# Fitting a nanobody to a THUMP domain

A lysine reaches out from a helix in the THUMP domain of a probable tRNA sulfurtransferase from *Halothermothrix orenii*. It offers a binder two kinds of chemistry, a positively charged tip and a greasy stem. Beside it runs a short strand with a proline near each end, and this surface is our nanobody's target.

Target sequence: NQFIEKLKMVPGIVSLSPTAVCPLDFDSLKETSVKVLKDAINDYPATFKVETRRANKQFPYKSPEVSREIGAHLLRSINTPDHNILTVDVHNPRYTLKIEIRKKNIYVFTRS

Starting nanobody: DVQLVESGGGLVQPGGSLRLSCAASGFTISTYSMGWFRQAPGKEREFIGAISKDGDITFYAVSVKGRFTISRDNSKNTLYLQMNSLRPEDTAVYYCAADKALFVDARGYSYWGQGTLVTVSS

Modelled complex:
């Protein structure tokens, strides 16, 4: 897969999590995103943002909508009512959850 | 007591076929994505292919696409790898793996088998 091979060209300072693949639907993307981000974070509290790239322009949701909805889902899934151990930082996040929406699949990984 | 056990490895001539099985015990594979990996001596573990829990996504490495087929039988709690048109470079220890998410990278998988040796030699 050419996309996967291009990810291996990342500079040595940047760390990438393993890349997950899920179906073209929001419920699968939500589940996959939680798994990927939880596996990547090794110390809390943590800051993050979601970046979505829509290579499949026929996907019915636009990149900002996907980023907003997945970001909100991650906050609800990882924080508890008593503890905000995960927060959004759009300028200098410790973790960036990357979502790449392709023709057949969605790829999800974290850059830190 | 979670276990994945690969079987079906052996010696086969170039151009031949072999079917590997991966039997799970201590958990049911019905809610897991499953993958196959291989490792030749002196090389890094290589992704071969993966199949989602529902079977609606199958993903193959370019090196095996068209020759290898992944399937699963949730009623038998078993994952399969059908290997056709085998070549000497397919010689490796083959591993199955399981995780809630489908990964194309070995680092993502939580459960692993101990491997089965496939040797392709004339």

Residues are numbered sequentially along each chain, rather than by an antibody convention. All structures and binding effects here are computed, not measured, and may be mistaken.

In the starting model, the binder's CDR3 loop lies along target residues Pro18 to Val21 and reaches that lysine, Lys35. CDR2 sits by the target's Cys22, Pro23 and Tyr107. Each round compares one swap with the incumbent, the best design so far.

## Round 1: F103Y

Adding a hydroxyl to Phe103 in CDR3 is expected to leave affinity about the same. Phenylalanine rests against the target's Pro18, Thr19, Ala20 and Lys35. Tyrosine keeps the first three but loses Lys35, and its hydroxyl gains no hydrogen bond to the target. The incumbent stays.

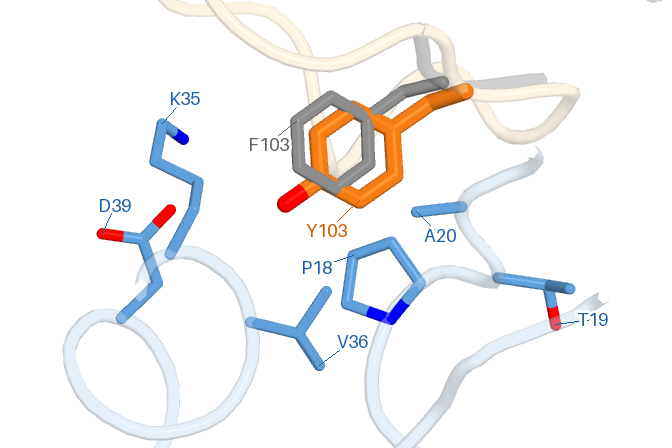
F103Y, with the old side chain in gray, the new one in orange, and target residues including Pro18, Ala20 and Lys35 in blue. These views use one predicted model apiece and draw its polar contacts as dashes; a bond that most other predictions lack is treated as absent in the text.

## Round 2: F103L

Leucine at the same position is expected to reduce affinity sharply. Where phenylalanine fits between the target's Pro18 and Lys35, this variant yields no reliable binding arrangement. Since tyrosine is tolerated, the spot probably needs a broad, flat ring, which a branched hydrophobic chain cannot imitate. Phe103 remains.

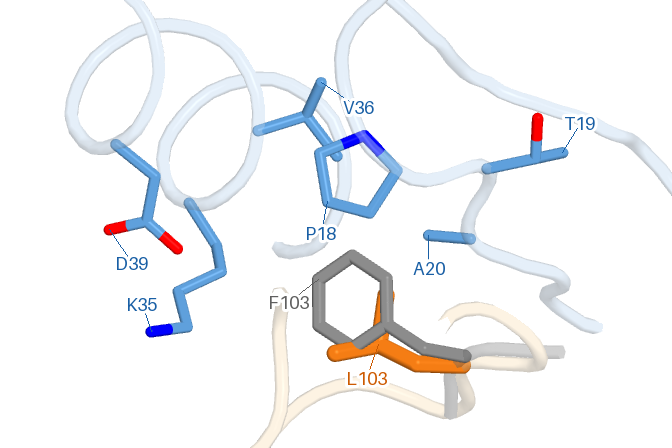
F103L laid onto the incumbent's pose, near target residues Pro18, Thr19, Ala20 and Lys35.

## Round 3: V104N

Next along CDR3, swapping Val104 for asparagine is expected to reduce affinity greatly. Valine touches the target's Ile4 while its backbone hydrogen-bonds to that of Thr19. The variant cannot be placed with confidence. Asparagine could in principle make the same backbone bond, so the likelier problem is a polar amide facing a hydrophobic neighbor. Valine stays.

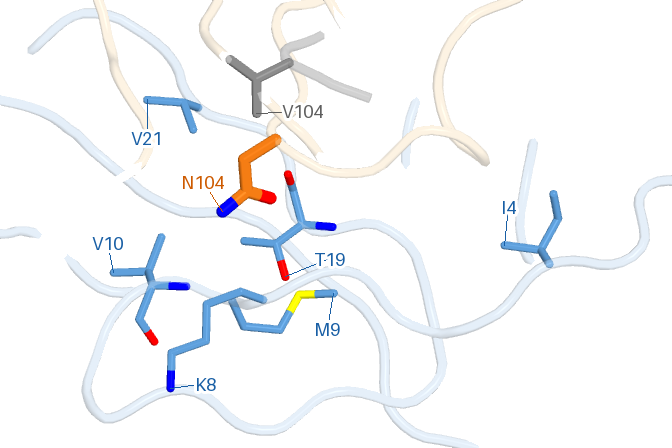
V104N with target residues including Ile4, Thr19 and Val21.

## Round 4: D99S

Replacing CDR3's Asp99 with serine is expected to reduce affinity by a wide margin. Aspartate forms a salt bridge with the target's Lys35, and serine is both shorter and uncharged. No dependable model of the complex emerges, which suggests that the charge pair helps anchor the loop. The swap is dropped.

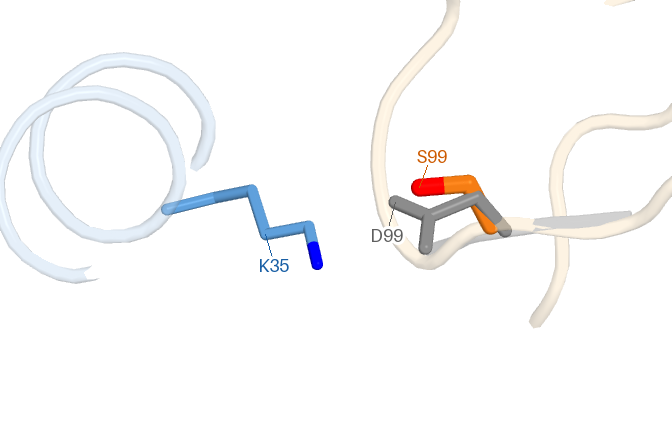
D99S beside the target's Lys35.

## Round 5: L102M

Methionine in place of CDR3's Leu102 is expected to enhance affinity greatly, and this variant becomes the incumbent. Both residues make a backbone-to-backbone hydrogen bond with the target's Val21, although methionine gives up leucine's packing against it.

Other contacts shift too. The binder's Phe59 moves from target Tyr107 to Cys22, and its Val104 gains packing against target Thr19. Binder residues Ile57 and Phe103 lose touch with target Cys22 and Lys35, respectively, while framework Lys65 comes near the target's like-charged Lys104. A flexible, unbranched side chain may let the loop settle more comfortably, but these mixed changes do not explain so large a gain.

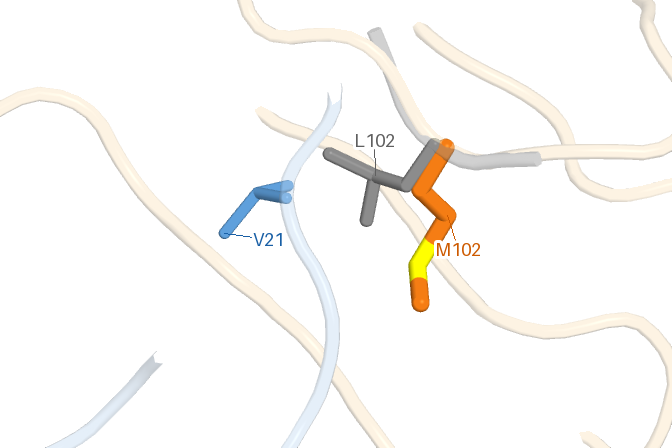
L102M beside the target's Val21.

## Round 6: R107W

Tryptophan at the binder's Arg107, in CDR3, is expected to reduce affinity steeply. Arginine lies against the target's Pro18 and donates a hydrogen bond to the backbone of Leu16. With tryptophan, the binder's placement becomes uncertain, perhaps because a rigid, hydrophobic ring suits this spot less than a flexible, polar chain. The incumbent holds.

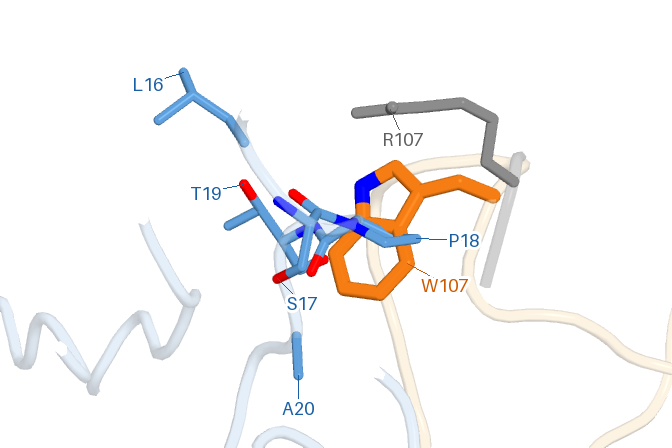
R107W superimposed on the incumbent's pose, with target residues Leu16 to Ala20.

## Round 7: R107S

Changing that arginine to serine is expected to enhance affinity, and the swap is carried forward. Serine loses the bond to target Leu16 and only grazes Pro18, while the binder's Val104 loses a contact with target Tyr107. However, the binder's Asp105 now hydrogen-bonds to both the backbone and side chain of target Thr19. The benefit may be indirect, with a small residue giving its neighbor room to engage.

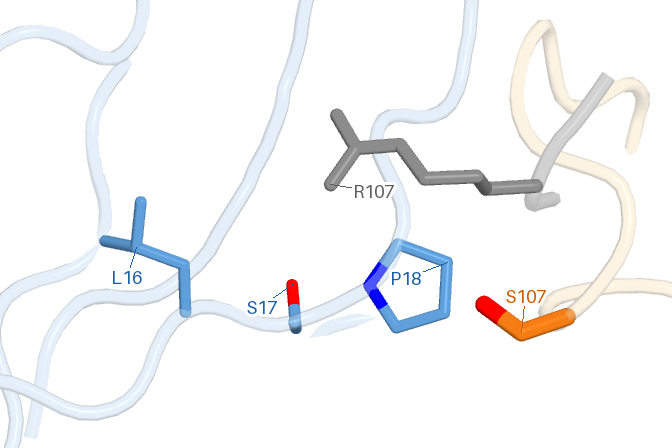
R107S with the target's Leu16, Ser17 and Pro18.

## Round 8: G108Y

Putting tyrosine in place of CDR3's Gly108 is expected to reduce affinity severely. Glycine just brushes the target's Pro18, and the variant has no trustworthy bound structure. A ring may not fit here, or the loop may need glycine's backbone freedom. Gly108 stays, a reminder that light contact need not mean spare room.

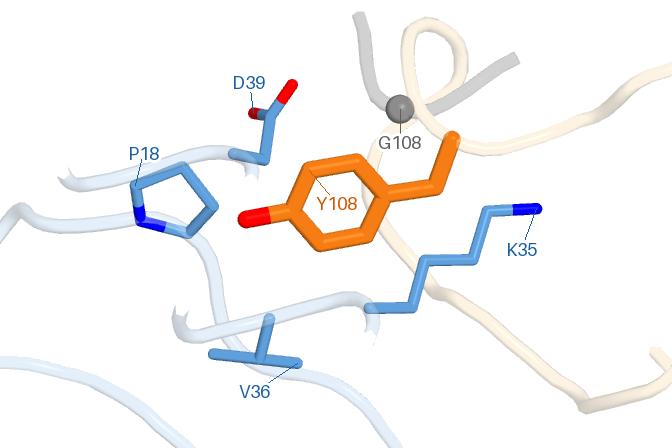
G108Y with target residues Pro18, Lys35, Val36 and Asp39.

## Round 9: D105L

Swapping CDR3's Asp105 for leucine is expected to reduce affinity heavily. Aspartate sits against the target's Pro18 and hydrogen-bonds to Thr19. Leucine has a similar branched shape, but its side chain cannot form hydrogen bonds, which may be why no convincing complex results. Aspartate is retained.

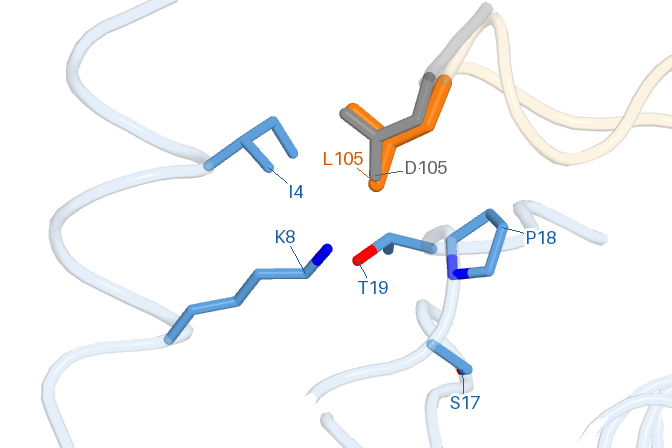
D105L laid onto the incumbent's pose, near target residues Lys8, Pro18 and Thr19.

## Round 10: S107I

Isoleucine at the binder's Ser107 is expected to reduce affinity sharply. Serine's faint contact with target Pro18 gives way to an uncertain placement of the whole binder. Size alone seems an unlikely cause, because the larger arginine is tolerated. Taken with the tryptophan result, this points to a dislike of hydrophobic bulk. Serine stays.

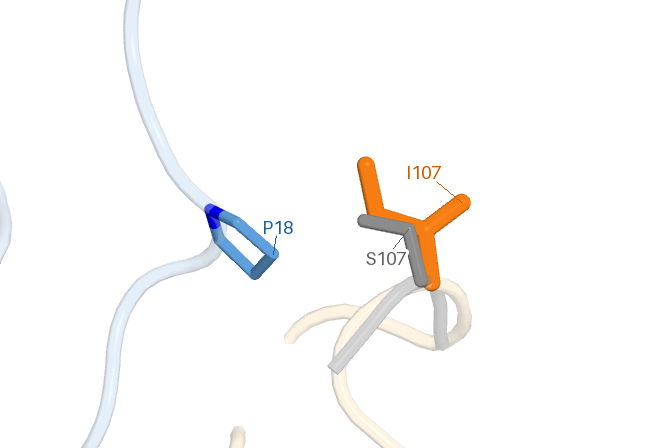
S107I beside the target's Pro18.

## Round 11: F103Y

On an incumbent now carrying Met102 and Ser107, tyrosine at position 103 is expected to enhance affinity, and it is kept. The phenylalanine it replaces touches target Pro18, Thr19 and Ala20 but no longer Lys35. Tyrosine preserves that packing and adds a hydrogen bond to Lys35.

This swap makes no such bond in round 1. The intervening changes plausibly position the ring so that its hydroxyl finds a partner, which is a reason to revisit neutral swaps when their surroundings change.

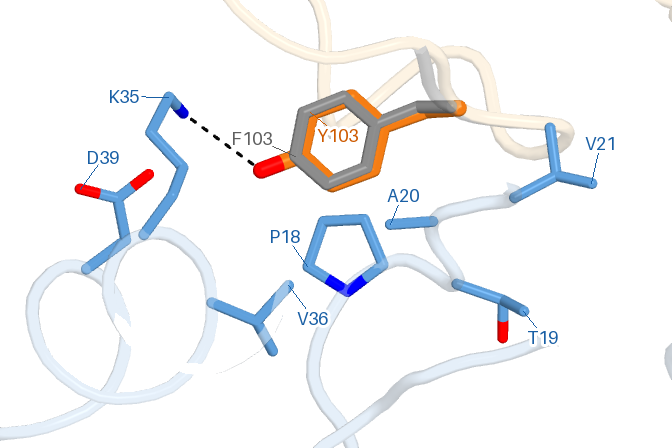
F103Y with target residues including Pro18, Thr19, Ala20, Lys35 and Asp39.

## Round 12: K53W

In CDR2, replacing Lys53 with tryptophan is expected to reduce affinity greatly. Lysine has no consistent contact with the target, whereas tryptophan meets its Val21, Cys22, Pro23 and Asn105. But the nanobody now docks differently, and the new packing presumably fails to make up for leaving the earlier arrangement. The incumbent stands.

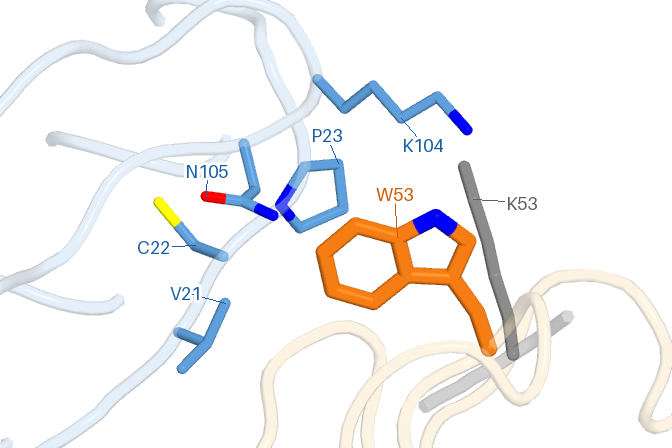
K53W with the old binder laid onto the new pose, near target residues Val21, Cys22, Pro23 and Asn105.

## Round 13: D99Y

Tyrosine at the binder's Asp99 is expected to reduce affinity steeply. It removes the charge that pairs with target Lys35, and the variant finds no reliable placement. Small and large neutral replacements fare alike, strengthening the inference that negative charge matters here. Asp99 remains.

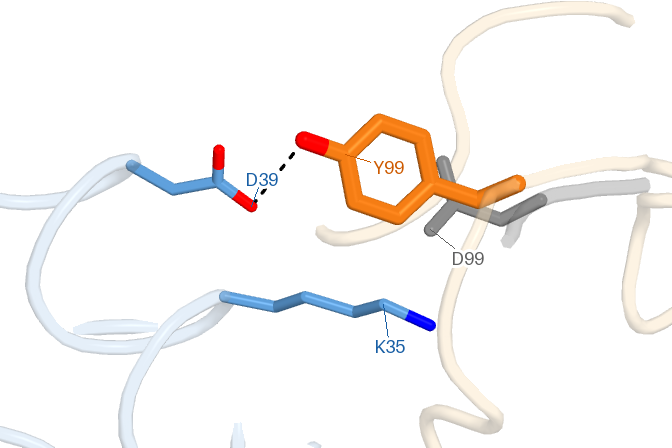
D99Y with the target's Lys35 and Asp39.

## Round 14: I57W

Exchanging CDR2's Ile57 for tryptophan is expected to enhance affinity, giving a new incumbent. Isoleucine touches only the target's Pro23, while tryptophan spreads across Val21, Cys22, Pro23 and Asn105. The binder's Phe59 trades target Cys22 for Tyr107, and its Lys100 and Met102 gain packing against target Lys35 and Val21, respectively.

Tryptophan covers the same patch as in round 12. From position 57, it can apparently do so without disrupting how the nanobody sits.

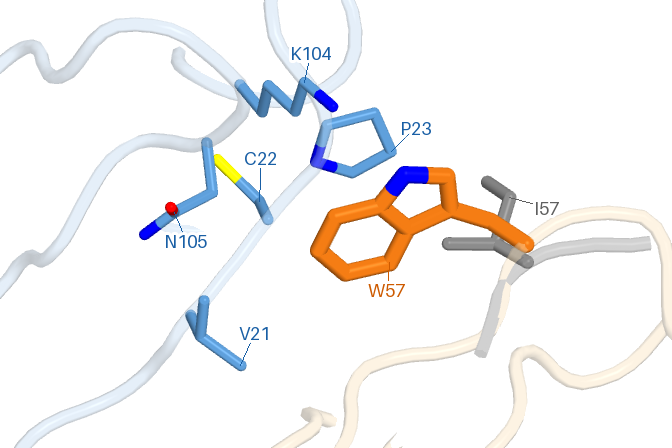
I57W with target residues including Val21, Cys22, Pro23 and Asn105.

## Round 15: W57L

Leucine in place of that tryptophan is expected to reduce affinity by a large margin. It still reaches target Cys22, Pro23 and Asn105 but misses Val21, and the binder's Phe59 loses contact with target Val21 and Asn105. As with isoleucine, a smaller aliphatic chain seems unable to match the ring's coverage. Trp57 stays.

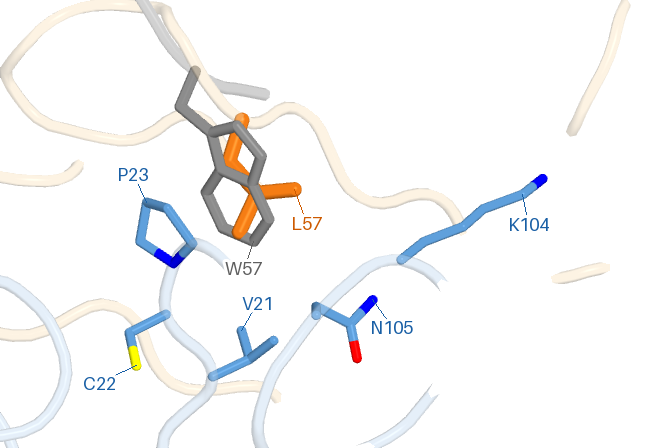
W57L near the target's Val21, Cys22, Pro23 and Asn105.

## Round 16: D105Y

Turning the binder's Asp105 into tyrosine is expected to reduce affinity severely. In this incumbent, aspartate forms a salt bridge with target Lys8, touches Pro18 and hydrogen-bonds to the Thr19 backbone. Tyrosine merely leans on Thr19. Meanwhile, the binder's Tyr103 gains contact with target Val36 but loses its bond to Lys35. Together with round 9, this suggests that packing cannot replace the carboxylate's polar interactions. The swap is set aside.

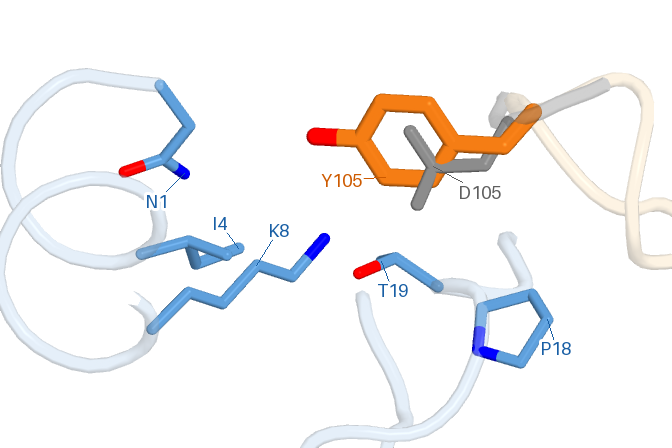
D105Y with target residues including Lys8, Pro18 and Thr19.

## Round 17: V104I

Enlarging the binder's Val104 to isoleucine is expected to leave affinity essentially unchanged. Both residues touch target Thr19 and Val21 and make the backbone bond to Thr19, but isoleucine contacts target Tyr107 instead of Ile4. The binder's Tyr103 again exchanges its bond to target Lys35 for packing against Val36. Gains and losses appear to cancel, so valine stays.

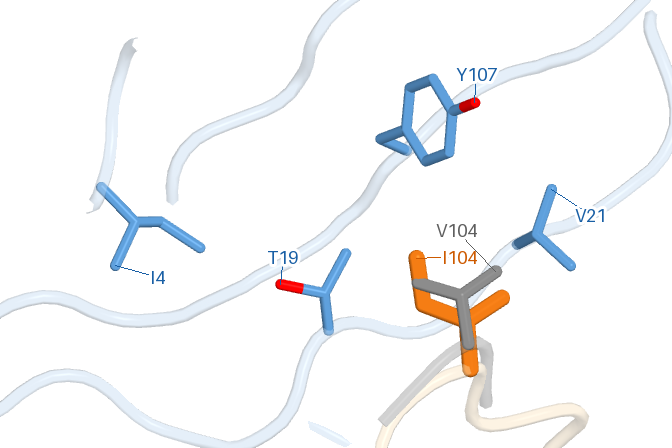
V104I with the target's Ile4, Thr19, Val21 and Tyr107.

## The best design

The round 14 design ranks highest. It combines I57W, L102M, F103Y and R107S, which together are expected to enhance affinity greatly over the start.

Final sequence: DVQLVESGGGLVQPGGSLRLSCAASGFTISTYSMGWFRQAPGKEREFIGAISKDGDWTFYAVSVKGRFTISRDNSKNTLYLQMNSLRPEDTAVYYCAADKAMYVDASGYSYWGQGTLVTVSS

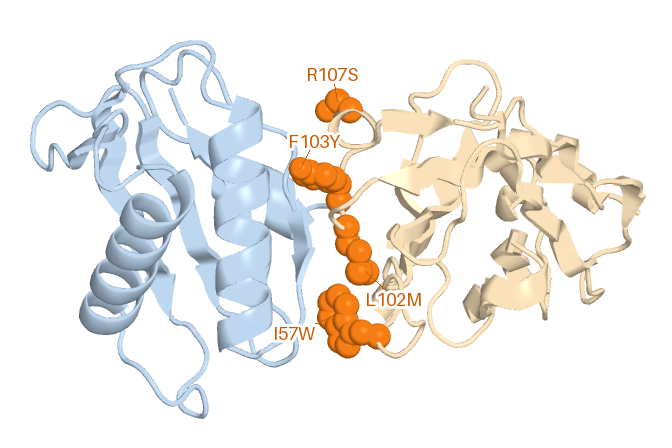
The final complex, with the target in pale blue, the binder in pale orange, and side chains that differ from the start as orange spheres.

## What this target wants

The predictions favor a CDR3 whose backbone pairs with target Thr19 and Val21, flanked by two acids: binder Asp99 for target Lys35, and binder Asp105 for target Lys8 and Thr19. Between the acids, they prefer flexible methionine at 102, an aromatic ring at 103, and valine or isoleucine at 104. In the final model, the binder's Tyr103 also hydrogen-bonds to target Lys35 and Asp39.

In CDR2, they favor tryptophan at 57 to cover target Val21 to Pro23 and Asn105, with binder Phe59 packing alongside. At the binder's positions 107 and 108, serine and glycine fare best among the residues tried.

The models argue against neutralizing either acid, removing the ring at 103, putting a polar amide at 104, or adding hydrophobic bulk at 53, 107 or 108. Extra contact appears to help predicted affinity only when the rest of the interface can stay in place.